# Substitutions in a minibinder against a PhnA domain protein

The target was the bacterial PhnA protein N-terminal proteobacterial domain-containing protein.

Target sequence: MSIERRLLQQFSACEICQSTENLSVVGVEPLKNKDTEDHVLVCGNCKDQIENKKELDAFSLRGLQESIWSEKEATKVLSYRLLFRLGNMEVDWAKEAFESAYLEEDTLSWAEATGELSTSSVVHKDSNGAVLLSGDNVVLIKDLVVKGGGFTAKRGTAVRKITLVHDNPDQIEGKVEGQHIVILTQFVKKTS

Starting binder sequence: GKEKRLLFVKSTDGARMFYELDGDEPTLYIFRKDNYRFEWRDDGLWIYNINDPDDYYLAKLENQ

Every binding outcome here was computed from a predicted structure, and nothing was measured.

## Trial 1: Pro26Trp/Leu28Val

Pro26Trp/Leu28Val was predicted to bind more weakly than the starting design. In a binder loop, Pro26 had formed a backbone hydrogen bond with target Val145. The bulky tryptophan bonded to the backbone of target Asp143 instead, while the shorter Val28, in the binder's third strand, lost target Ile181. The binder shifted, and its Tyr19 and Leu21 came away from target Phe187. Either substitution could have been responsible, and neither was kept.

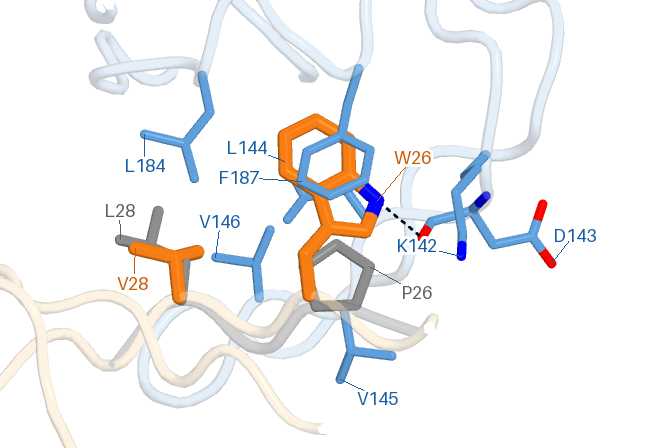
Pro26Trp/Leu28Val near target Asp143, Val145 and Phe187, with the old binder laid onto the new pose, old side chains gray, new ones orange and target residues blue. The close-ups each come from a single predicted structure, whose polar contacts are dashed; a bond that most other predictions lack is treated as absent in the text.

## Trial 2: Gly14Asp/Glu25Val

With Gly14Asp/Glu25Val, both in binder loops, the modelled interaction got stronger. Glu25 had held its negative charge close to that of target Asp143. Valine still touched that residue but carried no charge, so relief of repulsion was a plausible explanation. Position 14 had no steady target contact before or after, although a contribution could not be excluded. This variant became the best design so far.

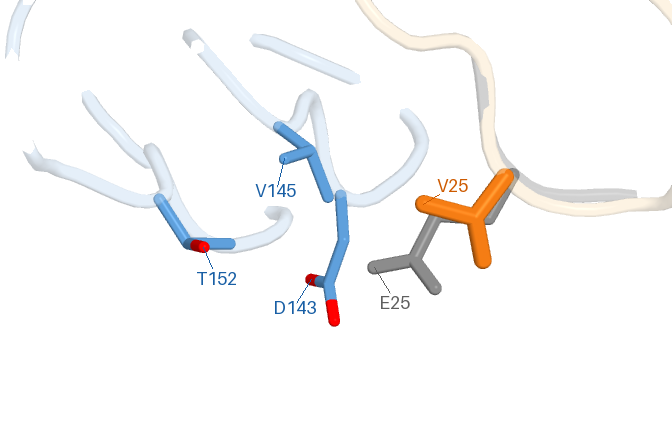
Glu25Val beside target Asp143, Val145 and Thr152.

## Trial 3: Tyr19Val/Val25His

Tyr19Val/Val25His was expected to hurt binding greatly and was discarded. From the binder's second strand, Tyr19 had lain against target Leu144, Val182, Leu184 and Phe187 and hydrogen-bonded to the Val182 backbone. Binder Val25 had touched target Asp143. The variant could not be placed reliably, leaving its contacts unknown. A small valine probably could not cover the tyrosine's hydrophobic patch, though the histidine may also have mattered.

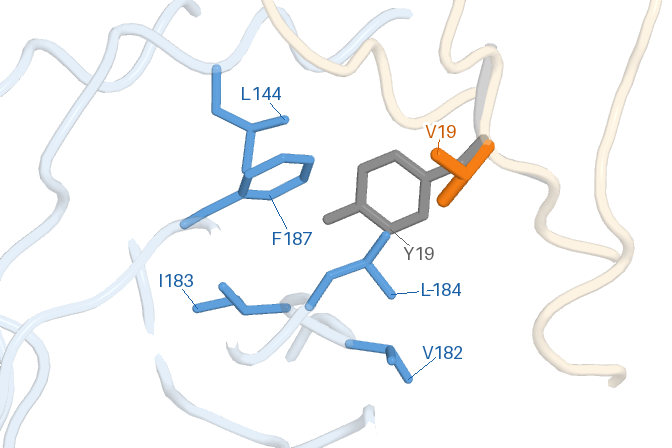
Tyr19Val laid onto the earlier design's pose, near target Leu144, Val182, Leu184 and Phe187.

## Trial 4: Val25Phe/Thr27Ser

Val25Phe/Thr27Ser weakened the modelled interaction and was not kept. Binder Phe25 met target Asp143 as valine had. In the third strand, Ser27 only grazed target Val145 and Lys147, where threonine had rested, suggesting that the missing methyl group had supplied useful packing. Binder Tyr19 also lost target Phe187, and binder Ile30 lost target Gly148. The two substitutions' effects could not be separated.

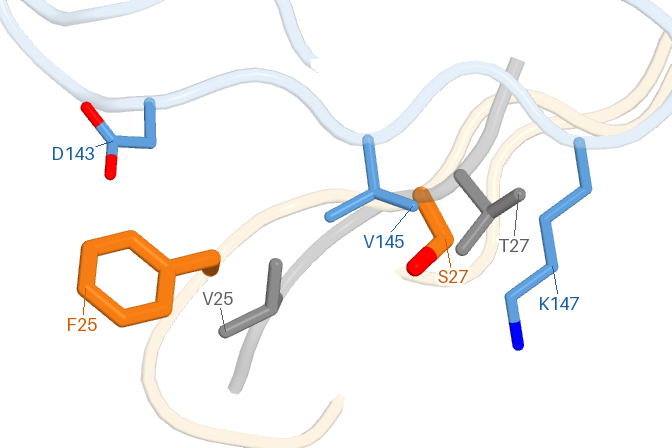
Val25Phe/Thr27Ser with target Asp143, Val145 and Lys147.

## Trial 5: Asp24Trp/Leu28Arg

The Asp24Trp/Leu28Arg variant was predicted to bind far more weakly and was dropped. Binder Asp24, in a loop, had only brushed target Lys142. Binder Leu28 had been more involved, pairing its backbone with target Val145 and Lys147 and leaning on Ile181. No dependable bound arrangement emerged. Burying arginine's charge at a hydrophobic site would be costly, which offered one explanation without ruling out the tryptophan.

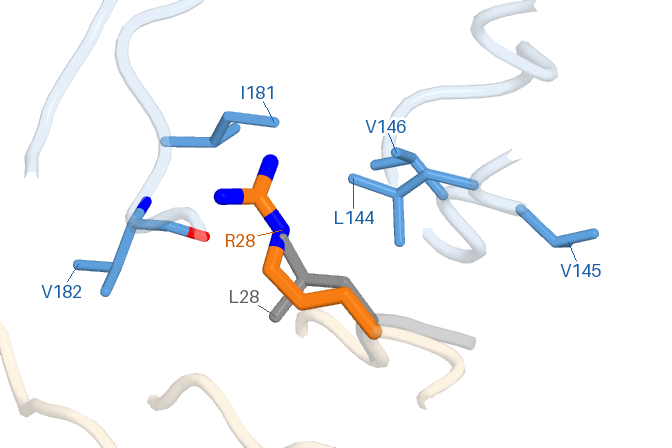
Leu28Arg laid onto the earlier design's pose, near target Val145, Val146 and Ile181.

## Trial 6: Lys10Ile/Leu28Asn

After Lys10Ile/Leu28Asn, the modelled interaction got much weaker, and the pair was rejected. Lys10, in the binder's first strand, had formed a salt bridge with target Glu173 and touched Val182; isoleucine did neither. Binder Asn28 preserved the backbone hydrogen bonds and contact with target Val146 but lost Ile181, and binder Ile30 lost target Gly148. Giving up a charge pair and hydrophobic packing together probably explained the large effect.

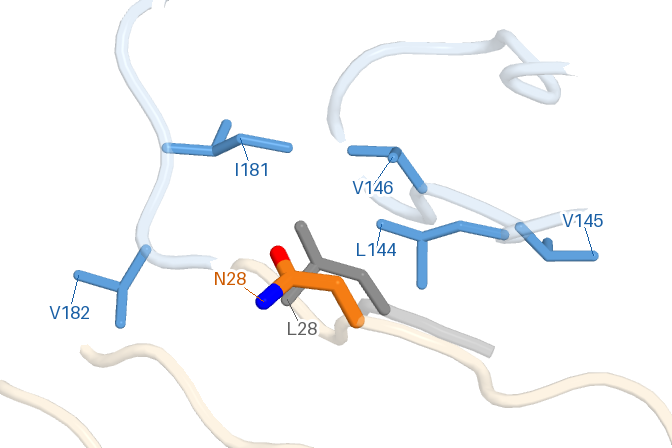
Leu28Asn among target Val145, Val146 and Ile181.

## Trial 7: Asp34Ser

Asp34Ser left predicted binding about the same and was not carried forward. Neither residue at this binder loop position made steady contact with the target. Elsewhere, binder Arg32 gained a hydrogen bond to the backbone of target Gly148, while binder Leu28 lost target Val146. These changes may have been minor or may have cancelled out.

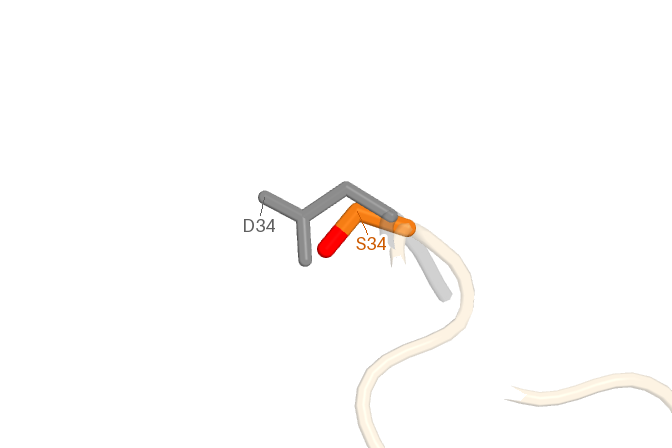
Asp34Ser, with no target residue close enough to be drawn.

## Trial 8: Phe8Leu

Phe8Leu was expected to help binding, and it joined Gly14Asp/Glu25Val in the best design so far. Neither side chain at this first-strand position steadily touched the target, so the contacts did not explain the gain. Leucine might have subtly altered how the strand presented binder Val9 and Lys10, which did meet the target.

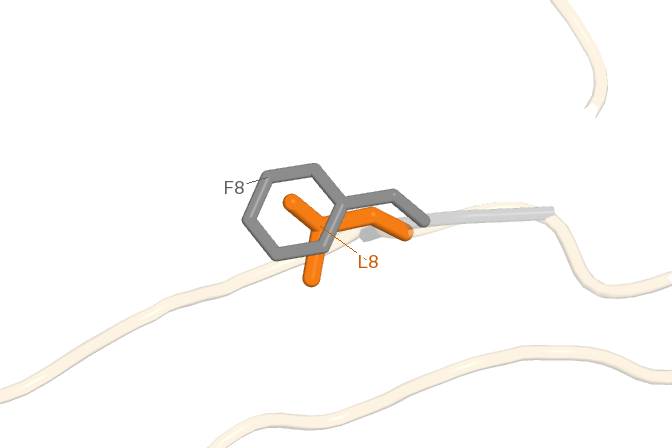
Phe8Leu, with no target residue near enough to appear.

## Trial 9: Ile30Gln

With Ile30Gln, the binder was predicted to bind more weakly, so isoleucine stayed. From the third strand, Ile30 had nestled against target Val146 and Gly148 and made a backbone hydrogen bond with Lys147. Glutamine exchanged all of this for a hydrogen bond to target Gln179. The new polar contact apparently did not repay the lost packing and strand pairing.

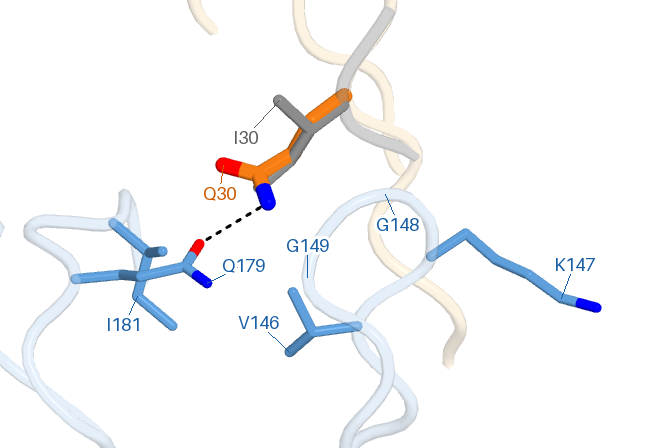
Ile30Gln with target Val146, Lys147, Gly148 and Gln179.

## Trial 10: Thr27Glu/Leu28Ile

Thr27Glu/Leu28Ile was expected to hurt and was set aside. Binder Glu27 touched target Lys147 without forming a salt bridge and lost Val145. Binder Ile28 met target Leu144 and Val146 in place of Ile181. Although binder Met17 gained target Ile181 and Val182, binder Tyr19 lost target Leu144, and binder Ile30 lost both target Val146 and its backbone bond to Lys147. Together, the substitutions seemed to disturb the fit of their neighbours.

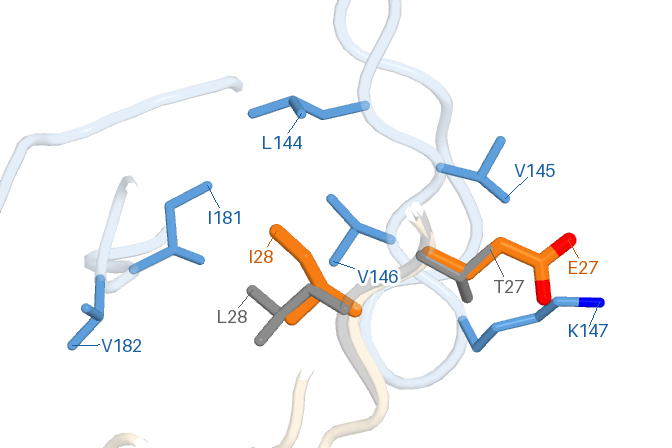
Thr27Glu/Leu28Ile beside target Leu144, Val145, Val146, Lys147 and Ile181.

## Trial 11: Tyr29Phe/Ile30Ala

Tyr29Phe/Ile30Ala made the modelled interaction far weaker and was not retained. In the binder's third strand, Phe29 lay against target Lys147 just as tyrosine had. Ala30, however, only skimmed that lysine, giving up the backbone bond and the packing against target Val146 and Gly148. Binder Leu21 also lost target Phe187. The contacts pointed toward alanine's small size, although that substitution was not tested alone.

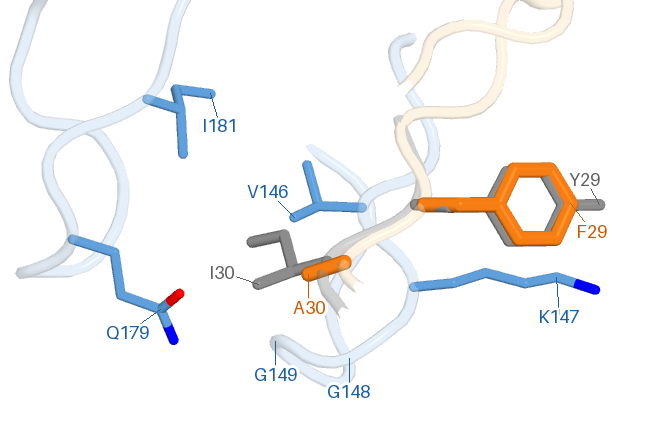
Tyr29Phe/Ile30Ala near target Val146, Lys147 and Gly148.

## Trial 12: Tyr29Glu/Ile30Gln

Tyr29Glu/Ile30Gln was predicted to bind much more weakly and was discarded. The original binder residues had covered target Val146, Lys147 and Gly148, whereas the variant had no trustworthy placement. Ile30Gln alone had been less damaging, so Tyr29Glu appeared to add to the harm. Glutamate might seem a natural partner for the target's lysine, but nonpolar contact with that long side chain may have mattered more.

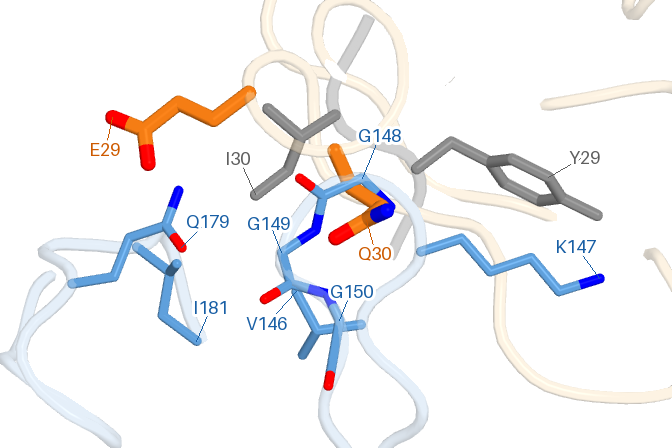
Tyr29Glu/Ile30Gln laid onto the earlier design's pose, near target Val146, Lys147, Gly148 and Gln179.

## Trial 13: Tyr29Leu/Gln64Lys

With Tyr29Leu/Gln64Lys, the modelled interaction was essentially unchanged, and the best design so far stood. Binder Leu29 maintained contact with target Lys147, suggesting that an aromatic ring was not essential there. At the binder's C-terminus, Lys64 only brushed target Asn168, to which glutamine had hydrogen-bonded. Binder Leu21 lost target Leu184 and Phe187, and binder Val25 lost target Asp143, all without an evident net cost.

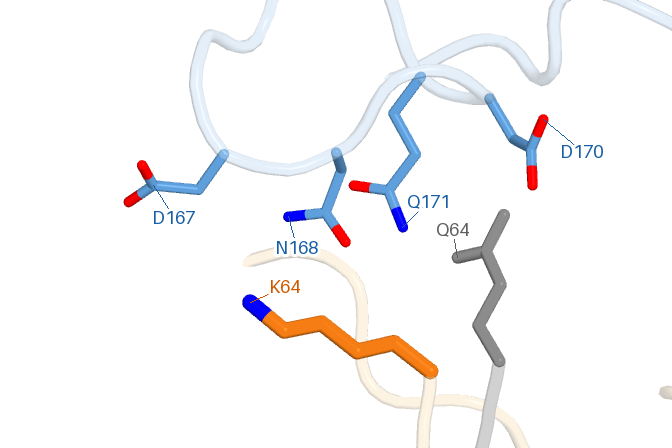
Gln64Lys near target Asp167, Asn168, Asp170 and Gln171.

## Trial 14: Tyr19Met

Tyr19Met was expected to hurt binding, so tyrosine remained in the second strand. Methionine still reached target Leu144 and Leu184, but contact with Val182 and Phe187 disappeared, as did the hydrogen bond to the Val182 backbone. Hydrophobicity alone therefore seemed insufficient at a site suited to a broad ring with a hydrogen-bonding group.

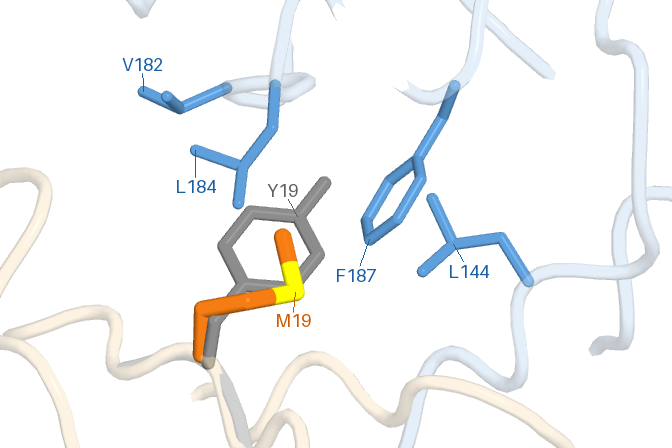
Tyr19Met with target Leu144, Val182, Leu184 and Phe187, the old binder laid onto the new pose.

## Trial 15: Asp24Glu/Tyr29Glu

The modelled interaction became far weaker with Asp24Glu/Tyr29Glu, and neither substitution was adopted. Binder Asp24 had scarcely reached target Lys142, while binder Tyr29 had rested on target Lys147. The variant's position on the target was too uncertain to assign contacts. Because Asp24Glu was conservative and Tyr29Glu had accompanied a similar result in trial 12, glutamate at position 29 was the likelier cause.

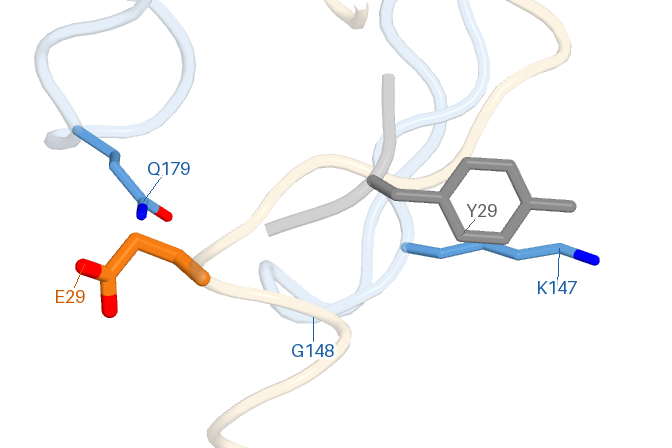
Tyr29Glu laid onto the earlier design's pose, near target Lys147, Gly148 and Gln179.

## Trial 16: Ala15Leu/Arg16Met

Ala15Leu/Arg16Met was predicted to bind more tightly and became the best design so far. Neither second-strand position had steady target contact before or after. However, neighbouring binder Met17 now reached target Ile181, and binder Ile30 gained target Gln179. The benefit may thus have been indirect, arising from a small adjustment of the binder's strands, and could not be assigned to either substitution alone.

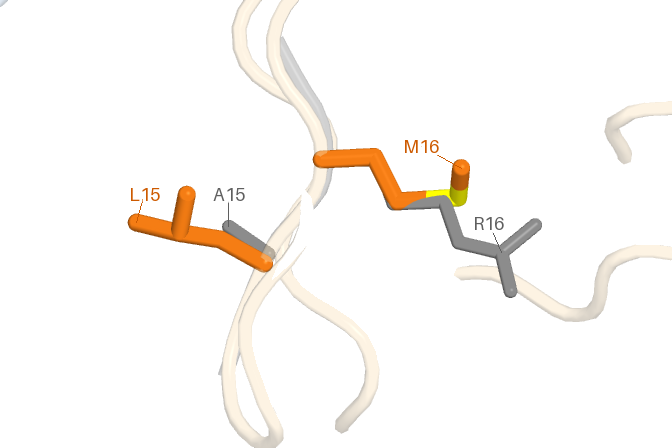
Ala15Leu/Arg16Met, with no target residue close enough to be shown.

## Trial 17: Asp13Pro/Glu20Asp

Asp13Pro/Glu20Asp was expected neither to help nor to hurt, and was not kept. Binder positions 13, in a loop, and 20, in the second strand, had no lasting target contact in either design. A more rigid loop residue and a shorter acidic side chain were apparently tolerated away from the interface.

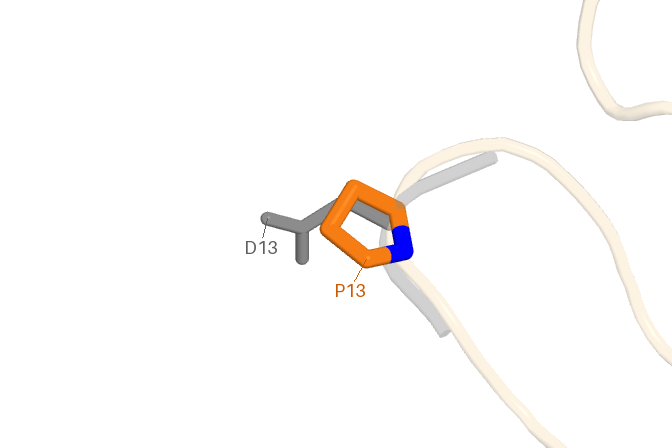
Asp13Pro, with no target residue near enough to be drawn.

## The final design

The overall best design came from trial 16 and carried Phe8Leu/Gly14Asp/Ala15Leu/Arg16Met/Glu25Val. It was predicted to bind far more tightly than the starting design, with a confidently modelled interface. Of its substituted residues, only Val25 steadily touched the target.

Final binder sequence: GKEKRLLLVKSTDDLMMFYELDGDVPTLYIFRKDNYRFEWRDDGLWIYNINDPDDYYLAKLENQ

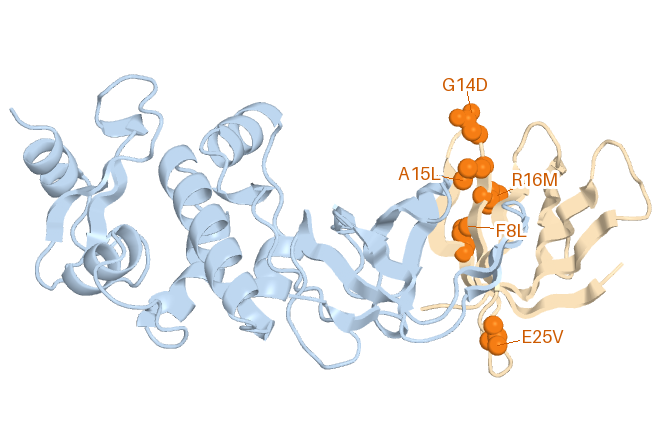
The whole final complex, with the target pale blue, the binder pale orange and side chains that differ from the start as orange spheres.

## What this target wants from a binder

The predictions favored a binder that paired its backbone with target Val145 and Lys147 through Pro26, Leu28 and Ile30. Along this stretch, they preferred threonine at 27, leucine at 28 against target Ile181, a sizeable, largely nonpolar residue such as tyrosine or leucine at 29, and isoleucine at 30. Positions 26 to 29 were changed only in pairs, making their individual preferences less certain.

They also favored binder Tyr19 across the hydrophobic patch of target Leu144, Val182, Leu184 and Phe187, with binder Val9, Met17 and Leu21 adding nonpolar contacts. Binder Lys10 supplied a positive charge for target Glu173, and Val25 a small, uncharged neighbour for target Asp143. Binder Gln64 hydrogen-bonded to target Asn168 and Gln171 but appeared replaceable.

The changes to avoid, on these predictions, were smaller side chains at binder positions 19, 27 or 30, polar ones at 28 or 30, glutamate at 25 or 29, and possibly extra bulk at 26. The predicted gains came from leaving the central contacts in place while removing a likely charge repulsion and varying residues outside the interface.